The starting design was an 85-residue minibinder that laid its second helix across a largely helical surface of a TetR family transcriptional regulator from Actinomycetes. All structures and binding outcomes described here came from computation, and none from experiment.

Target sequence: MAPPVALIAHVSNSGHGTRVRLTAEARRAQIVHSAIEVIAEEGYGAATFARIARYAGLASSGLISYHFAEKADLMRAVVTAVFGTAYDAIRPRMDAQHSPSAVLREFILASVEFYAAHPHAIAALTAVRGNLRRPDGRPEFGPEIHEPELAELAGYLHDAQRAGEMVAFDTRVVAVSLRAALDGAALEMSRPGHPDPAHYGRELVRLFGAATGRQTEETCPP

Starting binder sequence: MFDFDDFDDDDDDIDEAFKEFDELFDKIEKLADKLASSDDDDDDDDDDLAEEYNELMSLQPRSYFALVFRYARLKWRRRLRRRRR

Predicted structure:
């Protein structure tokens, strides 16, 4: 994923109350963030360059046109930024784990926590995916964007089966099912009065733990 | 259901995209192998690996979790090989 743009904006200065100088990358990130907020608050159609510039406090929409040739370019950047934020929030918890079951558990838990913590990002992502079209009329970000993820997850589950760490099941079906469950969690967490994210995540971990057979058998006596 | 026009020129673009994806995984594998060969627990080497991993990940935003799962697979296979020694 792209490096966290908030981190880039902070690298230029660590002094006491000194103004942060914005690089071109930091300006680009400000525009993308403002687009996320406008989409989440006012909807996809309201997210014109003029409205986004006004939200961001920019002197004119020309400053946006310098970075993005057309609305579609900015909307692609919104998708990239949301995936980047998800990656930064989720990957470290997965990387800290040393077994397939633990990696899967933390992927689920951190994903649900992310959805609950970033409702505007999820709303913006959902709106762009529902509205942005290729010239041939097909969605720009259709379900196929997850295919590499599903293939690698299915392969990881298969490796766990071969090692005796998980039971027999169709790894593709489970991977697709998990993706669908997480998409459902993102929708649930974006609603007022949503369930407790920690509880929701634990119940998904329980569901997929039962499906893959990792129960209390972590201590297997000789 | 069957469409002859769907399988022509796009196959070359898809194959090239998969080659770039595989090259990123090869780089990640080499980094993971360097970690496996180290007997020292020095955190400086781990910081360098993490930085290069993040740089490689920034090149393929739509493939983020594919790369994370592949990295997890490689780390775990390496761990299993060490236990068999």
């Amino acid at each position: 994923m792209a490096p966290p743009v908030a981190l880039i904006a902070h690298v230029s200065n660590s002094g006491h109350g000194t103004r942060v100088r914005l690089t071109a990358e930091a300006r680009r990130a400000q525009i993308v963030h403002s687009a996320i907020e406008v989409i989440a608050e006012e909807g996809y159609g309201a997210a014109t360059f003029a409205r986004i510039a006004r939200y961001a406090g920019l002197a004119s929409s020309g400053l946006i046109s310098y970075h993005f040739a057309e609305k579609a370019d900015l909307m692609r950047a919104v998708v990239t930024a949301v995936f980047g934020t998800a990656y930064d929030a989720i990957r470290p918890r997965m990387d800290a784990q040393h077994s397939p079951s633990a990696v899967l558990r933390e992927f689920i838990l951190a994903s649900v926590e992310f959805y609950a913590a970033h409702p505007h990002a999820i709303a913006a992502l959902t709106a762009v995916r529902g509205n942005l079209r290729r010239p041939d009329g097909r969605p720009e970000f259709g379900p196929e964007i997850h295919e590499p993820e599903l293939a690698e997850l299915a392969g990881y589950l298969h490796d766990a089966q071969r090692a005796g760490e998980m039971v027999a099941f169709d790894t593709r079906v489970v991977a697709v099912s998990l993706r669908a469950a997480l998409d459902g969690a993102a929708l649930e967490m974006s609603r007022p009065g949503h369930p407790d994210p920690a509880h929701y995540g634990r119940e998904l971990v329980r569901l997929f733990g039962a499906a893959t057979g990792r129960q209390t058998e972590e201590t297997c006596p000789p | 259901m069957f469409d002859f026009d769907d399988f022509d020129d796009d196959d070359d673009d898809i194959d090239e995209a998969f080659k770039e994806f595989d090259e990123l995984f090869d780089k990640i594998e080499k980094l993971a192998d360097k970690l496996a060969s180290s007997d020292d627990d020095d955190d400086d080497d781990d910081d360098d690996l993490a930085e290069e991993y993040n740089e490689l990940m920034s090149l393929q935003p739509r493939s983020y979790f594919a790369l994370v799962f592949r990295y997890a697979r490689l780390k775990w296979r390496r761990r299993l090989r060490r236990r068999r020694r």

Binder Tyr64, Phe65, Val68 and Phe69 covered a patch that included target Tyr87, Met94 and Phe107. Binder Arg70, Arg73 and Arg77 formed salt bridges with target Glu152 or Asp159, while binder Trp76 rested near target Pro100 and Tyr156.

## Variant 1

The replacements p.Phe69Tyr and p.Arg79Met changed a ring lying among target Met94, Phe107, Glu149, Glu152 and Leu153, and an arginine touching target His98. Computed binding went down sharply, and the binder could not be placed reliably. Burying a hydroxyl in a partly hydrophobic site may have been costly, but neither replacement was tested alone.

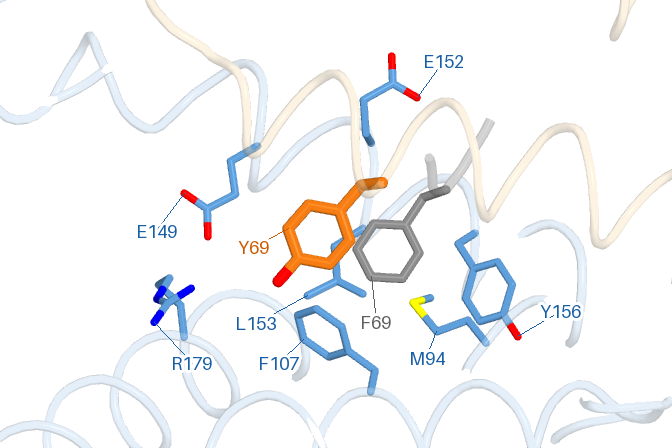
Binder p.Phe69Tyr, with the old side chain in gray, the new in orange, and target residues including Met94, Phe107 and Leu153 in blue. Here and below, any dashes link polar atoms that lie close in one sampled model; the text follows the consensus of the predictions, so the two can differ.

## Variant 2

With p.Arg70Ala, the binder gave up a side chain that lay against target Glu152 and formed a salt bridge with it. The modelled interaction got weaker. No dependable pose emerged, but a long, positive side chain probably suited this acidic spot better than a methyl group.

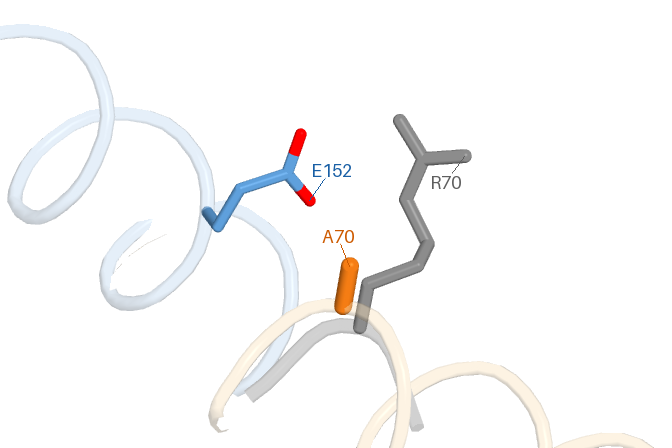
Binder p.Arg70Ala beside target Glu152.

## Variant 3

This variant paired p.Phe65Arg with p.Arg73Tyr. Binder Phe65 had touched target Ala86, Tyr87, Ile90, Met94, Phe107 and Glu149, while binder Arg73 had bridged target Glu152 and Asp159. The pair was expected to reduce affinity greatly. The pose was uncertain; a charge in a mostly nonpolar pocket, the loss of salt bridges, or both could have been responsible.

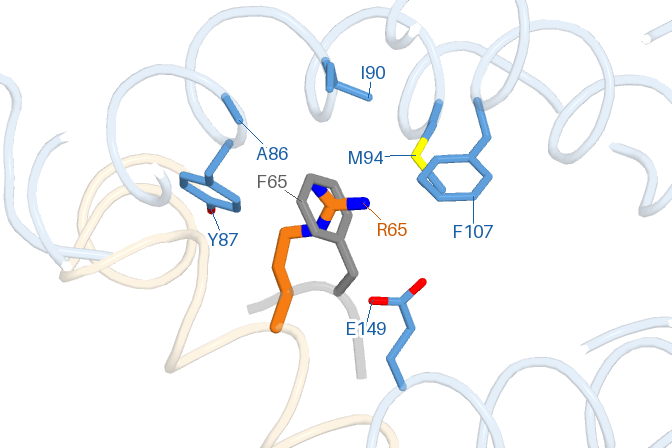
Binder p.Phe65Arg, laid onto the earlier pose, among target Tyr87, Ile90, Met94 and Phe107.

## Variant 4

Here p.Ser58Asp, p.Val68Ile, p.Arg70Glu and p.Arg79Lys came together. The serine had no lasting partner, the valine touched target Tyr87, Arg91 and Met94, and the arginines met target Glu152 and His98, respectively. Computed binding went down, leaving no trustworthy pose. Repulsion between binder Glu70 and target Glu152 was one plausible cause among several.

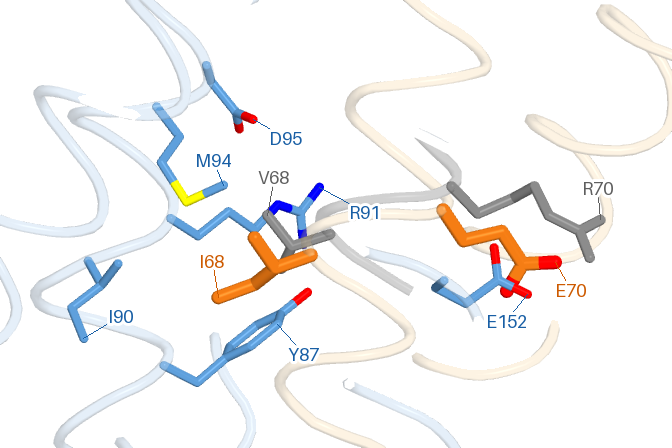
Binder p.Val68Ile and p.Arg70Glu with target Tyr87, Arg91, Met94 and Glu152.

## Variant 5

The replacement p.Val68Ala shortened the side chain facing target Tyr87, Arg91 and Met94. It was expected to enhance affinity, and this variant replaced the starting design as the reference. Binder Ala68 kept only the Met94 contact, but the pose shifted: binder Pro61 reached target Ile145, and binder Arg83 formed a salt bridge with target Glu165. Alanine, which is small and favors helices, may have let the helix settle more comfortably.

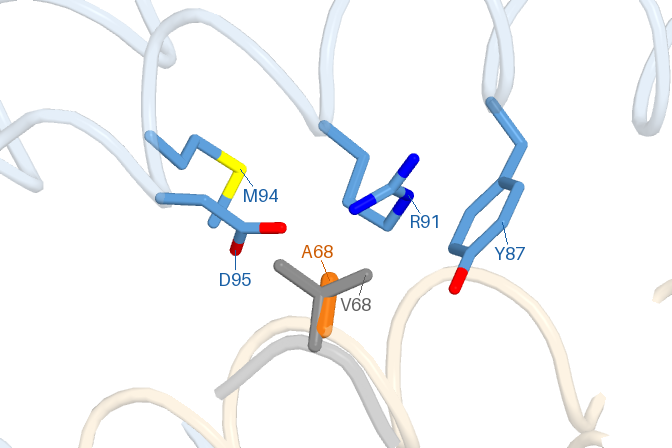
Binder p.Val68Ala facing target Tyr87, Arg91, Met94 and Asp95.

## Variant 6

The variant carried p.Asn54Gly and p.Trp76Phe. In the reference, the asparagine touched target Asp73, and the tryptophan lay against target Ser99, Pro100, Tyr156 and Glu165. The modelled interaction got stronger, and both replacements were kept.

In the shifted pose, binder Gly54 had no regular partner, while Phe76 exchanged target Ser99 for Asp159, Ala160 and Ala163. Binder Arg79 traded its packing against target His98 for a salt bridge to Glu165. The smaller ring may have fitted better, although tryptophan had made the same contacts in the starting design and the glycine could also have contributed.

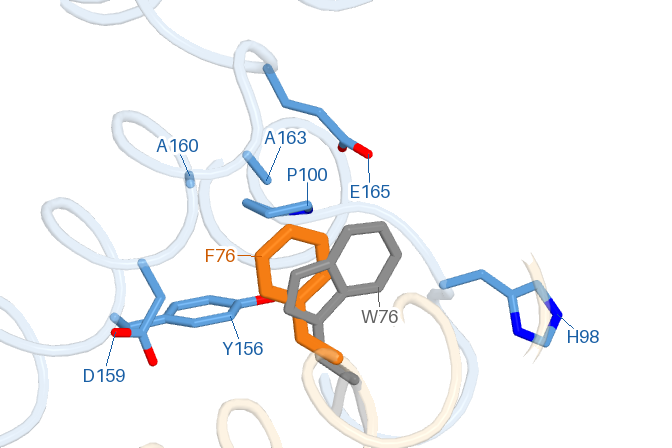
Binder p.Trp76Phe near target Pro100, Tyr156, Ala160 and Ala163.

## Variant 7

The replacements were p.Ala50Arg, p.Ser58Val, p.Pro61Ala and p.Arg85Tyr. Of the old residues, only the proline consistently touched the target, at Val79, Thr80 and Phe83. Computed binding went up, making this the reference.

The binder moved again. Its Arg50 met target Ala69, its Val58 met target Arg76 and Phe141, its Ala61 kept target Thr80, and its Tyr85 stayed free. Binder Met57 and Gln60 also reached target Thr80. Removing a proline from the helix and adding a nonpolar valine may both have helped, but their effects were not separated.

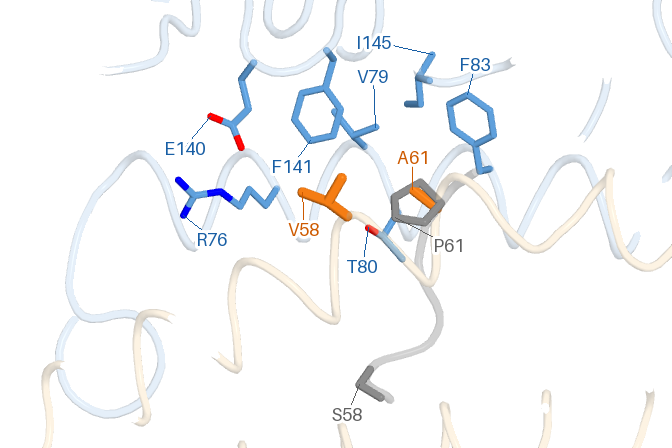
Binder p.Pro61Ala and p.Ser58Val with target Arg76, Thr80, Phe83 and Phe141.

## Variant 8

This variant combined p.Phe7His, p.Ala61Asn, p.Ala66Ser and p.Leu67Phe. The alanines had rested on target Thr80 and Pro148, while the phenylalanine and leucine only grazed target Asp159 and Tyr87, respectively. The set was expected to reduce affinity. Binder Asn61 formed hydrogen bonds with target Thr80, and binder Phe67 leaned on target Tyr87, which binder Ala68 no longer touched. The new bonds may not have repaid the cost of stripping water from polar groups, though no single cause was isolated.

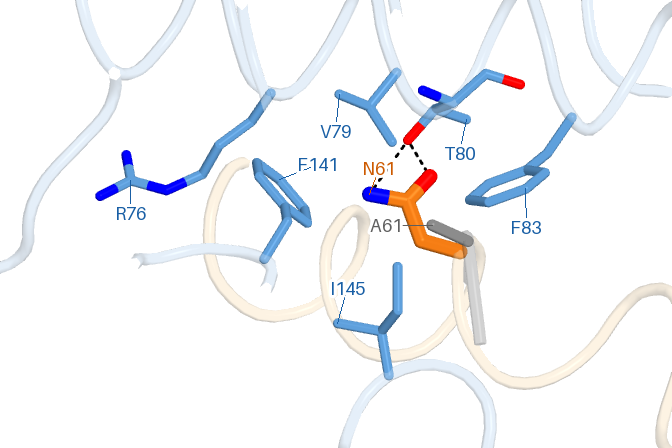
Binder p.Ala61Asn beside target Val79, Thr80 and Phe83.

## Variant 9

In the binder's first helix, p.Ala32Gly removed a methyl group that touched target Arg28. Computed binding was essentially unchanged, and the reference stood. The glycine backbone formed a hydrogen bond with that arginine, perhaps offsetting the lost packing.

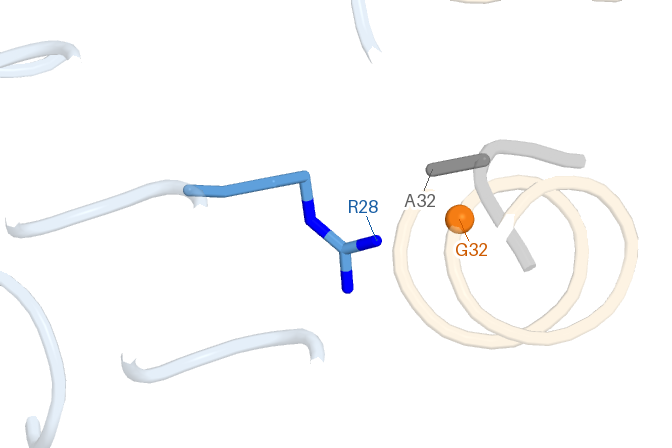
Binder p.Ala32Gly next to target Arg28.

## Variant 10

The replacement p.Phe25Arg changed a first-helix residue with no persistent target contact. The modelled interaction got stronger, so the variant became the reference. The arginine found no partner either, although binder Val58 gained a contact with target Glu140. The contacts did not clearly explain the gain.

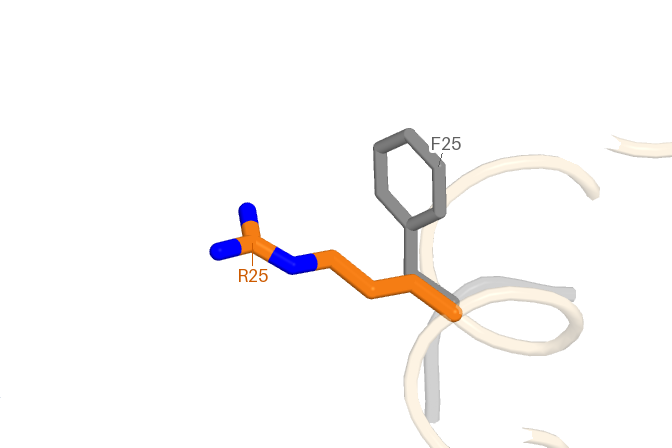
Binder p.Phe25Arg, with no target residue near enough to draw.

## Variant 11

Here p.Phe69Ile accompanied p.Arg70Lys. The phenylalanine had sat among target Met94, Phe107, Glu149, Glu152 and Leu153, and the arginine had paired with Glu152. Expected affinity stayed about level, and neither replacement was kept. Binder Ile69 touched target Glu152, Leu153 and Tyr156, while binder Lys70 touched Glu152 without a salt bridge. An aliphatic side chain could apparently stand in for the ring.

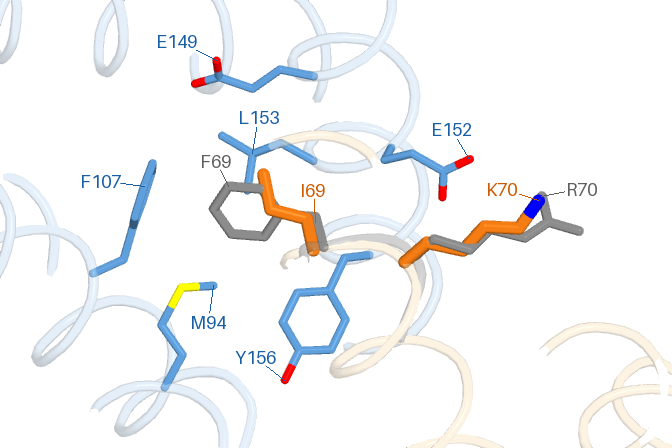
Binder p.Phe69Ile and p.Arg70Lys with target Met94, Phe107, Glu152, Leu153 and Tyr156.

## Variant 12

The replacements p.Phe65Pro and p.Ala72Asn altered a ring surrounded by target Phe83, Ala86, Tyr87, Ile90, Phe107 and Glu149, and an alanine against target Tyr156. Computed binding went down. Binder Pro65 retained only Glu149, while binder Asn72 added a hydrogen bond to target Asp95 and contact with Val103. Emptying the pocket and putting proline in a helix probably outweighed those additions.

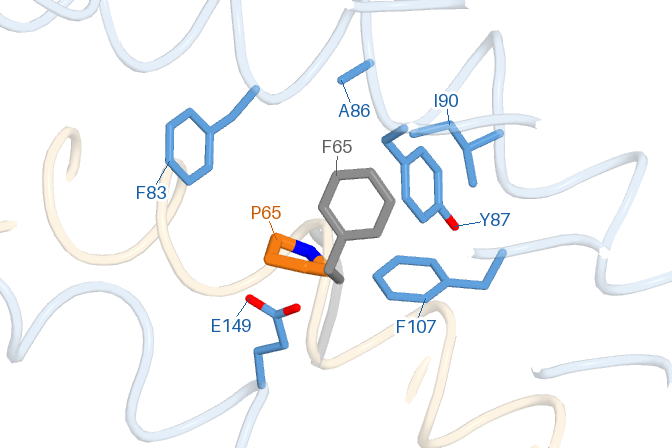
Binder p.Phe65Pro among target Phe83, Tyr87, Ile90 and Phe107.

## Variant 13

On its own, p.Arg70Lys replaced the arginine that formed a salt bridge with target Glu152. The modelled interaction held roughly steady, and the reference was retained. Lysine still lay against the glutamate but lost the bridge. Given the result with alanine, length or positive charge seemed to matter more than that particular bond.

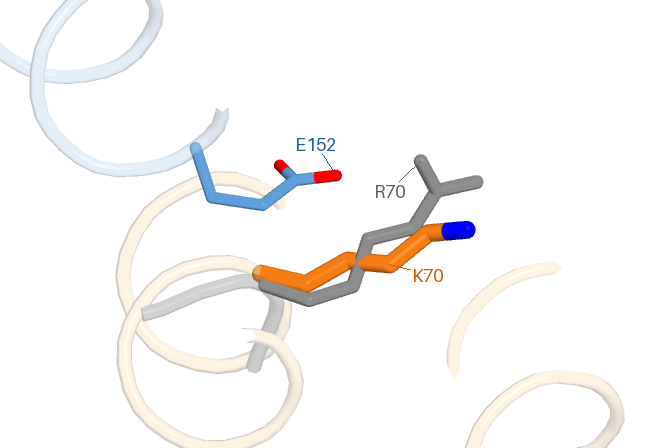
Binder p.Arg70Lys beside target Glu152.

## Variant 14

This variant brought together p.Asp26Gly, p.Met57His, p.Arg62Gln and p.Lys75Tyr. The aspartate had no stable partner; the methionine touched target Arg76, Ala77 and Thr80; the arginine touched target Ile145 and Pro148; and the lysine bonded to the backbone of target Asp95. The combination was expected to reduce affinity.

Binder His57 and Gln62 kept the same neighbors, and binder Tyr75 formed a hydrogen bond with target His98 instead. Elsewhere some contacts appeared and others vanished, including that of binder Phe76 with target Asp159. No clear cause stood out.

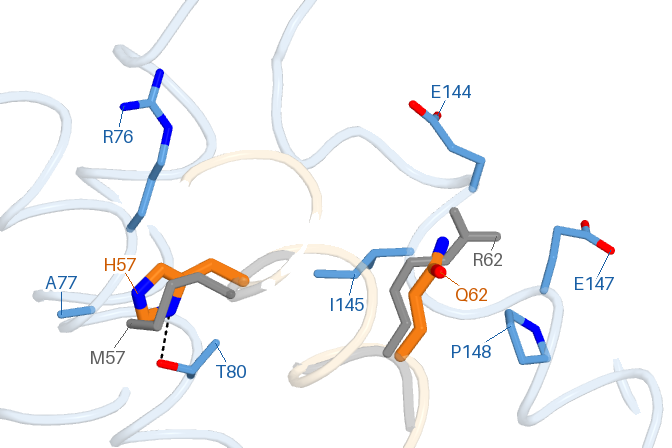
Binder p.Met57His and p.Arg62Gln with target Arg76, Thr80, Ile145 and Pro148.

## Variant 15

The lone replacement p.Phe65Pro removed the ring lodged among target Phe83, Ala86, Tyr87, Ile90, Phe107 and Glu149. The modelled interaction got weaker. Proline reached only Phe83 and Glu149, suggesting a cost from lost hydrophobic packing, possibly compounded by helix strain.

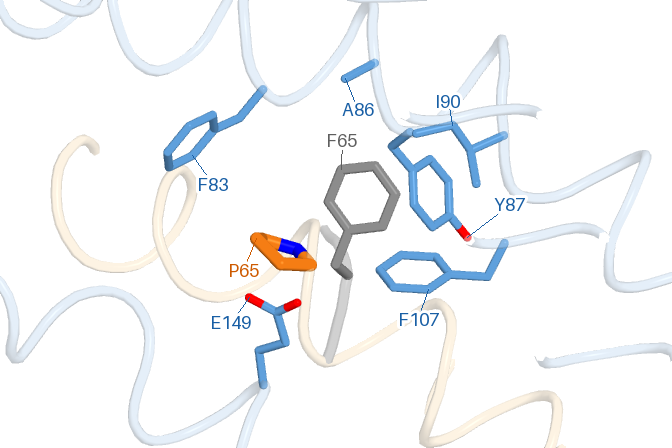
Binder p.Phe65Pro with target Phe83, Tyr87, Phe107 and Glu149.

## The resulting design

Variant 10 was the best overall, with computed binding far above that of the starting design. It carried p.Phe25Arg, p.Ala50Arg, p.Asn54Gly, p.Ser58Val, p.Pro61Ala, p.Val68Ala, p.Trp76Phe and p.Arg85Tyr.

Final binder sequence: MFDFDDFDDDDDDIDEAFKEFDELRDKIEKLADKLASSDDDDDDDDDDLREEYGELMVLQARSYFALAFRYARLKFRRRLRRRRY

Its interface was predicted with confidence. The second helix made most of the contacts, while binder Glu29 and Asp33 in the first formed salt bridges with target Arg28.

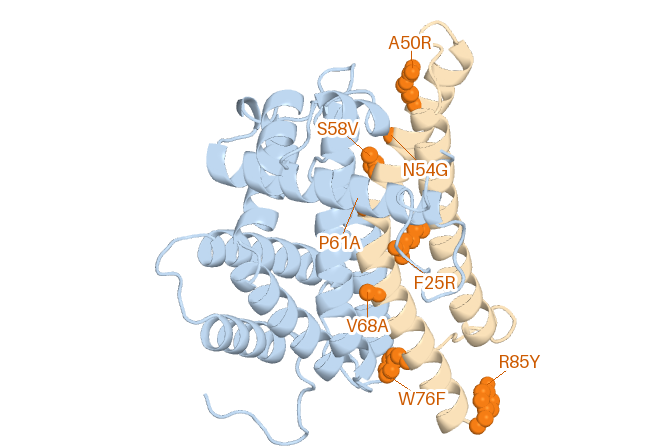
The final complex, with the target in pale blue, the binder in pale orange and side chains that differ from the start as orange spheres.

## What the predictions favored

The predictions favored a helix with hydrophobic side chains at its center: phenylalanine at binder position 65, against target Tyr87, Ile90 and Phe107, and phenylalanine or isoleucine at 69. Alongside, target Glu152 and Asp159 were met by long, positive side chains at binder positions 70, 73 and 77, with lysine tolerated at 70. Alanine was preferred to valine at 68. Binder Val58, Ala61 and Phe76 also belonged to the favored interface, though each arrived with other replacements.

The clearest things to avoid were proline at binder position 65 and alanine at 70. On the weaker evidence of combined replacements, the predictions also disfavored arginine at 65, tyrosine at 69 or 73, glutamate at 70, and polar side chains in place of the alanines at 61 and 66.